# Designing a minibinder for a staphylococcal aminopeptidase P family domain

How does a small protein grip a surface that mixes greasy side chains, charged lysines and the polar backbone of a β-strand? Nonpolar groups tend to favor burial, while polar groups need hydrogen-bond partners wherever they give up water. This site, on an aminopeptidase P family N-terminal domain-containing protein from Staphylococcus, poses both demands at once. The sequence shown may be just one domain of that protein.

Target: MKNRLQKIRTLLQDKHLDGLTVLSDFNRRYLSGFTGTSGALIITQDKALLITDFRYTDQAQQQATEFEVILQKGDLFSALTEQFKTLNLQNIGFEGHLVAYDSFLKLNQGRHDLRNL

Starting minibinder, 69 residues: SEDEDEDEDEVHLYLIILRLNIDGVPFTLFVLAEGPFSRAELEAAAEELIRLFAPDGDPDDRYTIRRLN

Backbone model:
């Protein structure tokens, strides 16, 4: 996991991003070791945060030892923006490929399988 | 093409750039999306992302979409 965080931080520098938000279950587990089903990561040059709700804070603290666990108050997107402000982040990448399919680009289930030949 | 998405069958890499104002604070969010998408689908996704992050609907909230390849 330390090597994985270093790769992300190299990407942030290369892309001139202040931080990366990770929303997918797969990459949240891959980067943090947290196996819970709710939460998000924020990774900056010097911070690694895991935002989750009250059900998972103890589990997250035990599993995601490289991450500071933040209790989510309210909805996840409001909690993310609060952290963006606290950390003074302005240019923020998202794990767009998986996040877009799982959270934001679910819209074309009928099209991803439709090749009209 | 009667505005059907047949020309969008190829897989492309897209960058959705959201410029948001949340509680008076500006943010720029960069979302990478890969897949066969029409322009309309990408716009709908960008609008949904704005609704999720900035539900109050600031009039200065906007997006741009670029194809990277």
């Amino acid at each position: 996991m330390k090597n994985r965080l270093q790769k992300i931080r190299t990407l942030l520098q290369d892309k001139h991003l202040d931080g990366l938000t990770v929303l997918s279950d797969f990459n949240r587990r891959y980067l943090s070791g947290f196996t819970g089903t709710s939460g998000a990561l924020i990774i900056t040059q010097d911070k690694a945060l895991l935002i989750t709700d009250f059900r998972y804070t103890d589990q997250a603290q035990q599993q995601a030892t490289e991450f500071e666990v933040i209790l989510q108050k309210g909805d996840l997107f409001s909690a993310l923006t609060e952290q963006f402000k606290t950390l003074n982040l302005q240019n923020i990448g998202f794990e767009g490929h998986l996040v877009a399919y799982d959270s934001f680009l679910k819209l074309n289930q009928g099209r991803h399988d439709l090749r009209n030949l | 093409s009667e505005d059907e998405d047949e020309d969008e069958d190829e897989v492309h890499l897209y960058l959705i750039i959201l410029r948001l104002n949340i509680d008076g604070v500006p943010f720029t969010l960069f979302v990478l999306a890969e897949g066969p998408f029409s322009r309309a689908e990408l716009e709908a996704a960008a609008e949904e992302l704005i609704r999720l992050f900035a539900p109050d609907g600031d009039p200065d909230d906007r997006y741009t979409i670029r194809r990277l390849n």

None of these binders has been made or tested, and every structure and binding effect is a prediction.

At the outset, the binder's second strand runs alongside the target's, with backbone hydrogen bonds that include the target's Ile92 and Phe94. The binder's second helix lies against nonpolar target residues such as Phe77 and Phe84, and its Asp23 forms a salt bridge with the target's Lys85. Each round edits one binder residue in the parent sequence, meaning the best design up to that point.

## Round 1: tryptophan in place of Leu32

Q: The binder's Leu32, on the second strand, makes a backbone hydrogen bond with the target's His97. With tryptophan here, is the variant or the parent sequence predicted to bind more tightly?

A: The variant, which becomes the parent sequence. Trp32 keeps the hydrogen bond and meets the target's Lys15 as the binder repositions. The broad indole ring probably helps by covering some of the lysine's hydrocarbon stem.

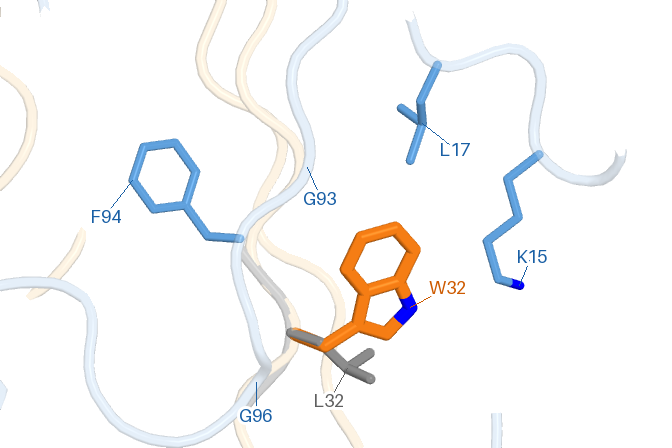
Tryptophan (orange) in place of the binder's Leu32 (gray), with the target's Lys15, Leu17, Gly93, Phe94 and Gly96 in blue. Here and below, any dashes link polar atoms that lie close in one sampled model; the text follows the consensus of the predictions, so the two can differ.

## Round 2: leucine in place of Phe37

Q: Phe37 sits in a binder loop and now rests against the target's Leu107. What is the expected outcome of leucine here?

A: Probably unchanged binding, so the parent sequence stays. Leu37 has no lasting contact, but the binder moves and its Trp32 picks up the target's Leu117. Either the loop contact matters little or the new one offsets its loss.

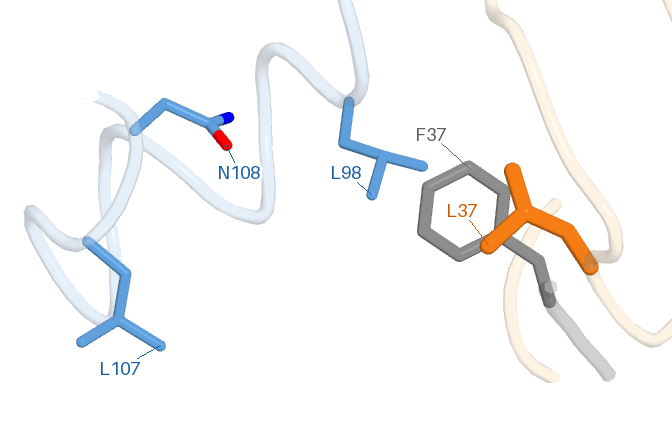
Leucine in place of the binder's Phe37, near the target's Leu98, Leu107 and Asn108.

## Round 3: asparagine in place of Phe53

Q: From the binder's second helix, Phe53 reaches the target's Phe77, Leu80, Phe84 and Phe94. What is asparagine's predicted effect on binding?

A: Negative, and strongly so. The edit is dropped. The variant has no reliably modelled placement on the target. A small polar amide likely cannot fill this oily pocket, and burying it would cost hydrogen bonds to water.

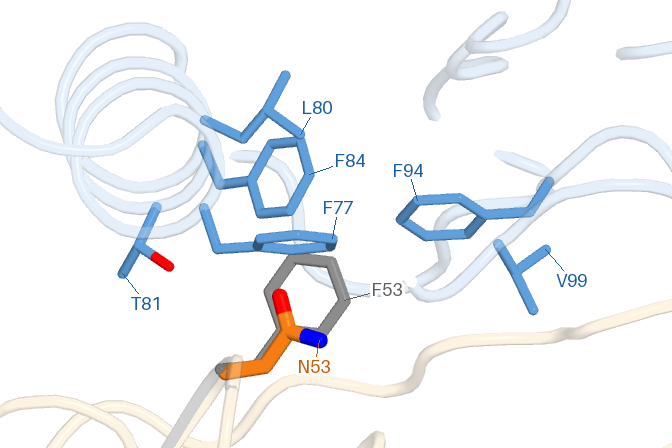
Asparagine in place of the binder's Phe53, laid onto the earlier design's pose, with the target's Phe77, Leu80, Thr81, Phe84, Phe94 and Val99.

## Round 4: glutamate in place of Leu52

Q: Leu52, on the same binder helix, leans on the target's Phe77. Which should bind more tightly, the glutamate variant or the parent sequence?

A: The parent sequence is predicted to, and it stays. Glu52 still reaches the target's Phe77, so the trouble is probably chemical: a charged carboxylate is a poor neighbor for a nonpolar ring.

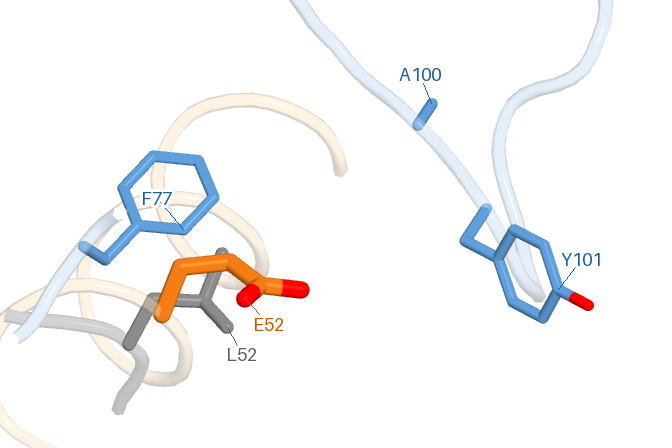
Glutamate in place of the binder's Leu52, near the target's Phe77, Ala100 and Tyr101.

## Round 5: threonine in place of Ile16

Q: Ile16, on the binder's first strand, makes no consistent contact with the target. What binding outcome is expected with threonine?

A: Probably no change, and the edit is not kept. The binder's placement alters, but Thr16 finds no stable partner either. Both side chains branch at the β-carbon and suit strands, which may make the swap easy to absorb.

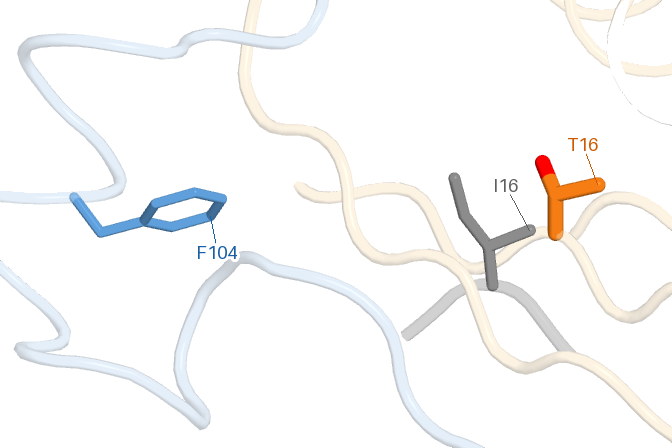
Threonine in place of the binder's Ile16, shown with the target's Phe104.

## Round 6: phenylalanine in place of Leu52

Q: The binder's Leu52 touches the target's Phe77. What is the predicted effect of giving this helix position an aromatic ring of its own?

A: Strongly negative, so leucine stays. The modelled complex no longer has a trustworthy arrangement. Aromatic rings can pair well, but a bulky, rigid side chain may be hard to accommodate here.

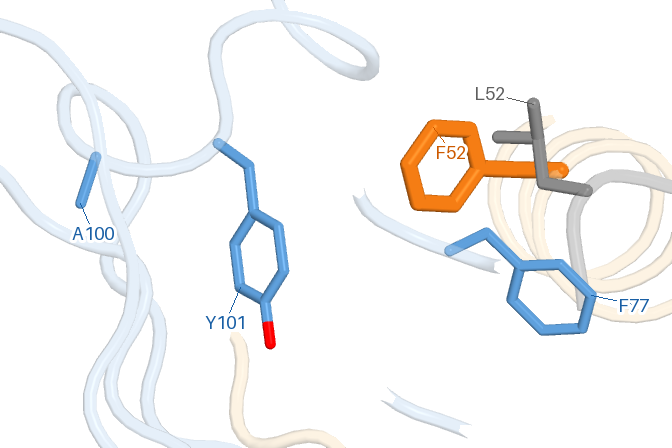
Phenylalanine in place of the binder's Leu52, with the target's Phe77, Ala100 and Tyr101.

## Round 7: isoleucine in place of Phe30

Q: The binder's Phe30, on the second strand, lies against the target's Leu17 and Asn91, while its backbone hydrogen-bonds to the target's Ile92 and Phe94. Does the isoleucine variant or the parent sequence have the tighter predicted binding?

A: The parent sequence, by a wide margin, and it is retained. Ile30 preserves the backbone bonds, but the side-chain contacts vanish and the binder shifts. Strand pairing alone seems insufficient without the ring's reach and breadth.

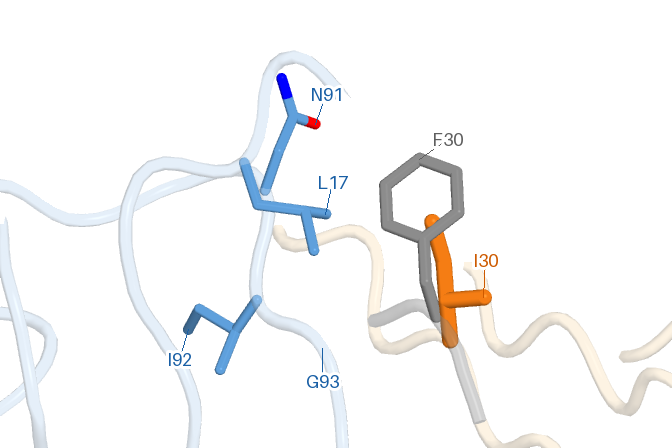
Isoleucine in place of the binder's Phe30, beside the target's Leu17, Asn91, Ile92 and Gly93.

## Round 8: alanine in place of Leu52

Q: What binding outcome is expected when the binder's Leu52, the helix residue against the target's Phe77, is trimmed to alanine?

A: Probably unchanged binding, and the parent sequence stands. The binder resettles with Ala52 still touching that ring. A small nonpolar group appears to be enough, so the earlier losses here more likely reflect added charge or bulk than the absence of leucine.

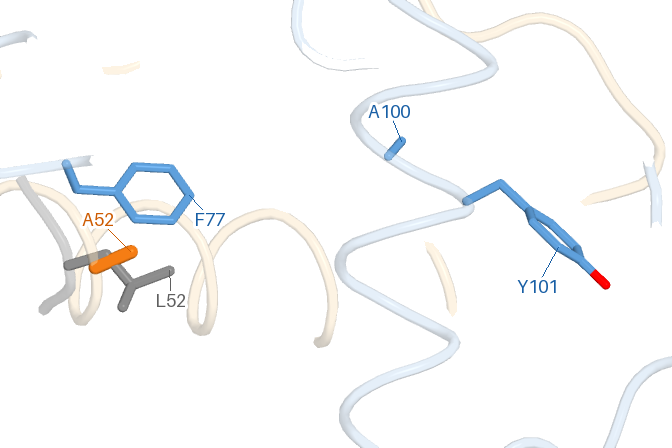
Alanine in place of the binder's Leu52, near the target's Phe77, Ala100 and Tyr101.

## Round 9: proline in place of Leu49

Q: Leu49 lies within the binder's second helix and contacts the target's Phe104. What is proline's predicted effect on binding?

A: Sharply negative, and the edit is discarded. No dependable binding arrangement emerges. Proline lacks the backbone NH that a helix needs for hydrogen bonding, so it probably distorts the helix carrying the binder's Leu52 and Phe53.

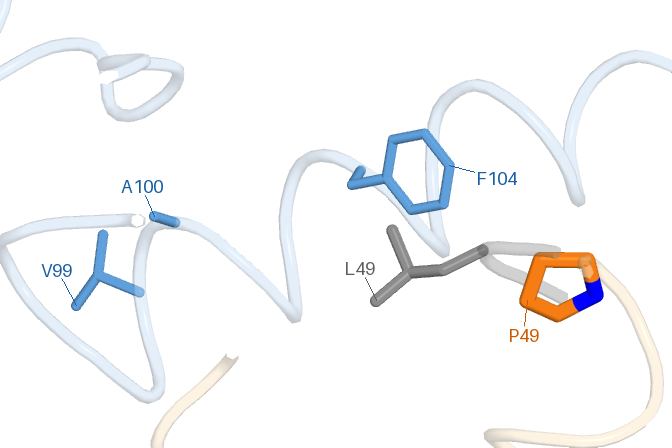
Proline in place of the binder's Leu49, with the target's Val99, Ala100 and Phe104.

## Round 10: glutamine in place of Glu48

Q: Glu48, on the binder's second helix, only grazes the target's Ser103. Which is predicted to bind more tightly, the glutamine variant or the parent sequence?

A: Neither; they look equivalent, so glutamate remains. The binder moves and Gln48 holds no regular contact. This position is probably too peripheral for its charge to matter much.

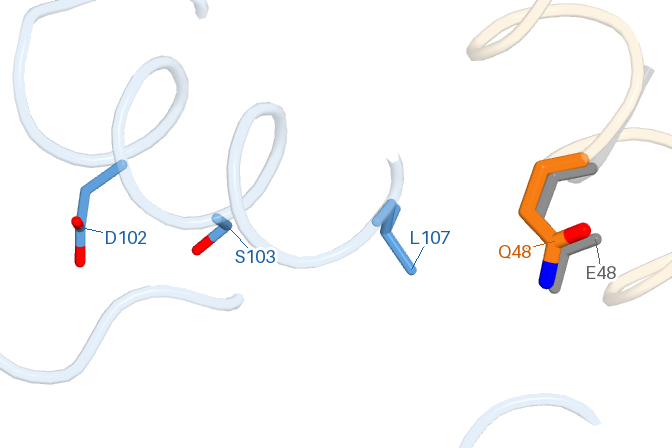
Glutamine in place of the binder's Glu48, with the target's Asp102, Ser103 and Leu107.

## Round 11: valine in place of Phe53

Q: The binder's Phe53 nestles among the target's Phe77, Leu80, Phe84 and Phe94. What outcome is expected from valine, which is also nonpolar?

A: Probably diminished binding, so phenylalanine stays. Of those partners, Val53 keeps only Phe77, although the repositioned binder brings its Phe27 against the target's Ile92. Valine fares less badly than asparagine, suggesting that this pocket wants both nonpolar character and volume.

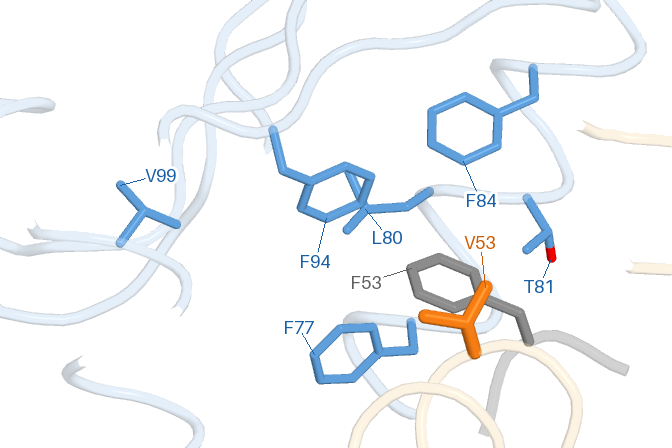
Valine in place of the binder's Phe53, with the target's Phe77, Leu80, Thr81, Phe84, Phe94 and Val99.

## Round 12: phenylalanine in place of Leu29

Q: Leu29, on the binder's second strand, touches the target's Ile92. What is phenylalanine's predicted effect on binding?

A: Positive, and strongly so. The variant becomes the parent sequence. Phe29 keeps that contact and adds the target's Phe84 and Phe94, while the binder's Phe27 gains the target's Ile92 and leaves its Lys85. The ring probably fills space that leucine leaves open, joining the aromatic cluster that the binder's Phe53 meets from the helix.

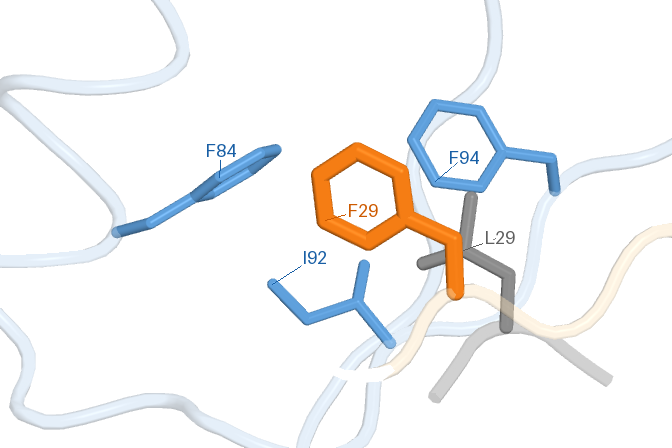
Phenylalanine in place of the binder's Leu29, with the target's Phe84, Ile92 and Phe94.

## Round 13: methionine in place of Leu49

Q: In the current parent sequence, Leu49 on the second helix has no persistent target contact. Is the methionine variant or the parent sequence expected to bind more tightly?

A: The methionine variant, which is carried forward. The binder adjusts, and Met49 meets the target's Phe94 and Val99. Methionine suits a helix, and its longer reach likely closes a gap to this nonpolar surface.

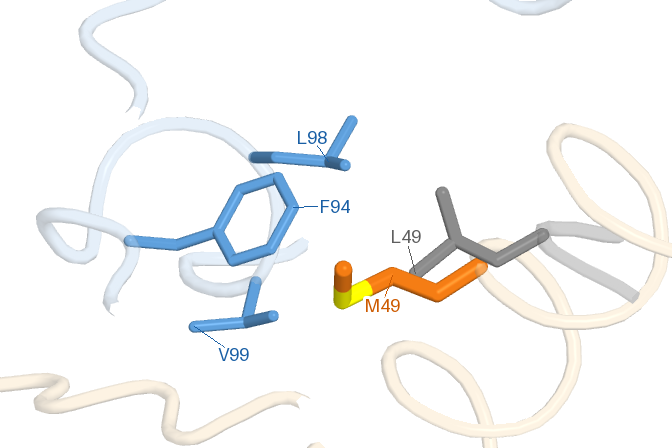
Methionine in place of the binder's Leu49, beside the target's Phe94, Leu98 and Val99.

## Round 14: phenylalanine in place of Leu52

Q: The parent sequence now carries Phe29 and Met49, and its Leu52 still rests on the target's Phe77. What is the expected outcome of phenylalanine in this setting?

A: Probably weaker binding, though the loss is milder than in round 6. Leucine is kept. Phe52 does touch the target's Phe77, and the binder shifts so that its Ala45 meets the target's Phe104. These contacts do not explain the loss, but awkward bulk remains a plausible cause.

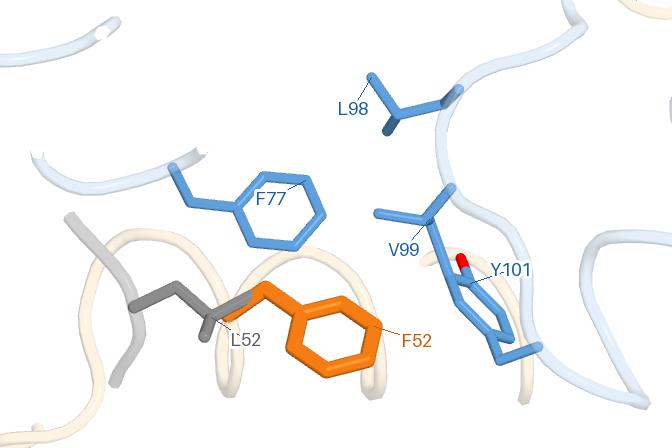
Phenylalanine in place of the binder's Leu52, with the target's Phe77, Leu98, Val99 and Tyr101.

## Round 15: leucine in place of Val25

Q: Val25, on the binder's second strand, sits against the target's Lys85. What is leucine's predicted effect on binding?

A: Neutral, so valine stays. The binder moves, yet Leu25 has the same partner. Either side chain can probably cover the lysine's stem, leaving little for an extra carbon to add.

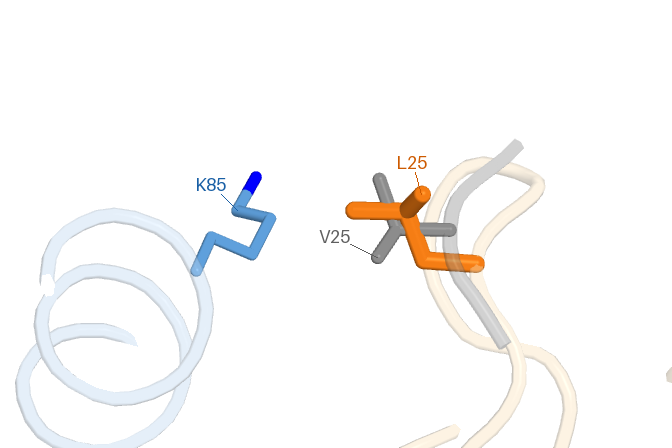
Leucine in place of the binder's Val25, next to the target's Lys85.

## Round 16: leucine in place of Ala45

Q: Ala45, on the binder's second helix, just brushes the target's Val99. Which has the tighter predicted binding, the leucine variant or the parent sequence?

A: They look alike, and the edit is not adopted. Leu45 makes fuller contact with that valine as the binder rearranges. The contacts do not show why this brings no gain.

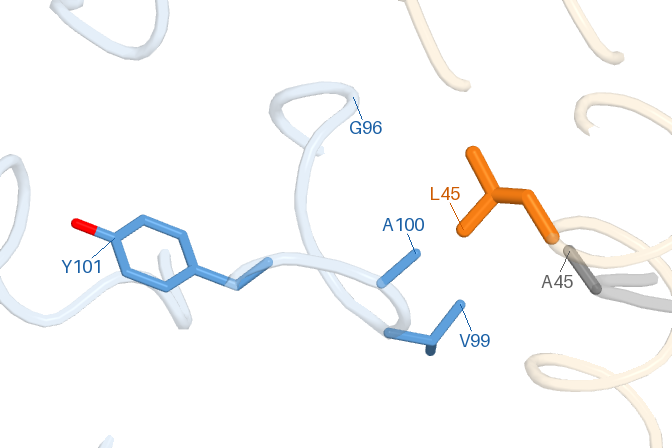
Leucine in place of the binder's Ala45, near the target's Gly96, Val99, Ala100 and Tyr101.

## Round 17: phenylalanine in place of Met49

Q: The binder's Met49 extends from the helix to the target's Phe94 and Val99. What binding outcome is expected with phenylalanine?

A: Probably much the same, so methionine remains. With the binder displaced, Phe49 retains the target's Phe94 but loses its Val99. Ring-to-ring contact may compensate, suggesting that either large nonpolar side chain can serve.

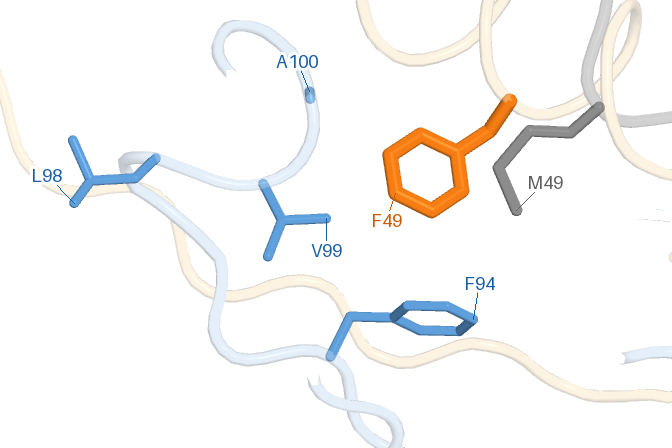
Phenylalanine in place of the binder's Met49, with the target's Phe94, Leu98, Val99 and Ala100.

## The resulting design

The best design carries tryptophan in place of Leu32, phenylalanine in place of Leu29 and methionine in place of Leu49. It is predicted to bind far better than the starting minibinder, with a confidently modelled interface.

Final sequence: SEDEDEDEDEVHLYLIILRLNIDGVPFTFFVWAEGPFSRAELEAAAEEMIRLFAPDGDPDDRYTIRRLN

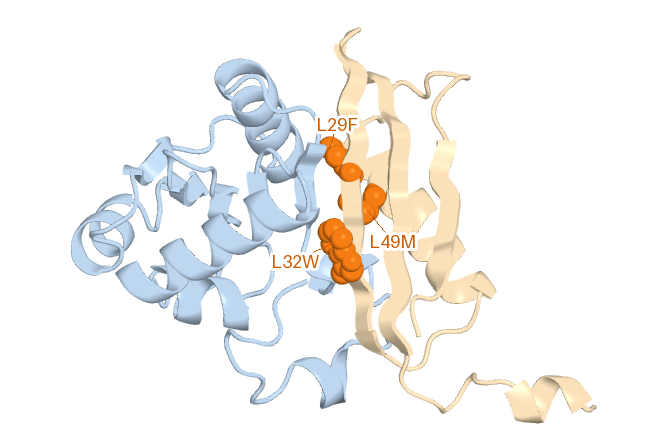
The whole final complex, with the target pale blue, the binder pale orange and the side chains that differ from the start as orange spheres.

## What this target wants from a binder

The predictions favor a binder strand that pairs with the target's backbone, in the final design through binder residues 28, 30 and 32 and the target's Gln90, Ile92, Phe94 and Gly96. They also favor aromatic side chains on both faces of that strand. On one face, the binder's Phe30 covers the target's Leu17 and Asn91, and its Trp32 covers the target's Lys15 and Leu17. On the other, the binder's Phe29 meets the target's Phe84, Ile92 and Phe94. The binder's Phe27, Val31 and Asp23 salt bridge persist too, though no edit probes their worth.

On the binder's helix, the predictions favor phenylalanine at 53 for the pocket lined by the target's Phe77, Leu80, Phe84 and Phe94. They favor methionine or phenylalanine at 49, and a modest nonpolar residue, leucine or alanine, at 52. Binder positions 16, 25, 37, 45 and 48 tolerate the edits tried without a predicted gain.

The changes they disfavor are smaller side chains at binder positions 30 and 53, especially a polar one at 53, a negative charge or bulky ring at 52, and proline within the helix at 49.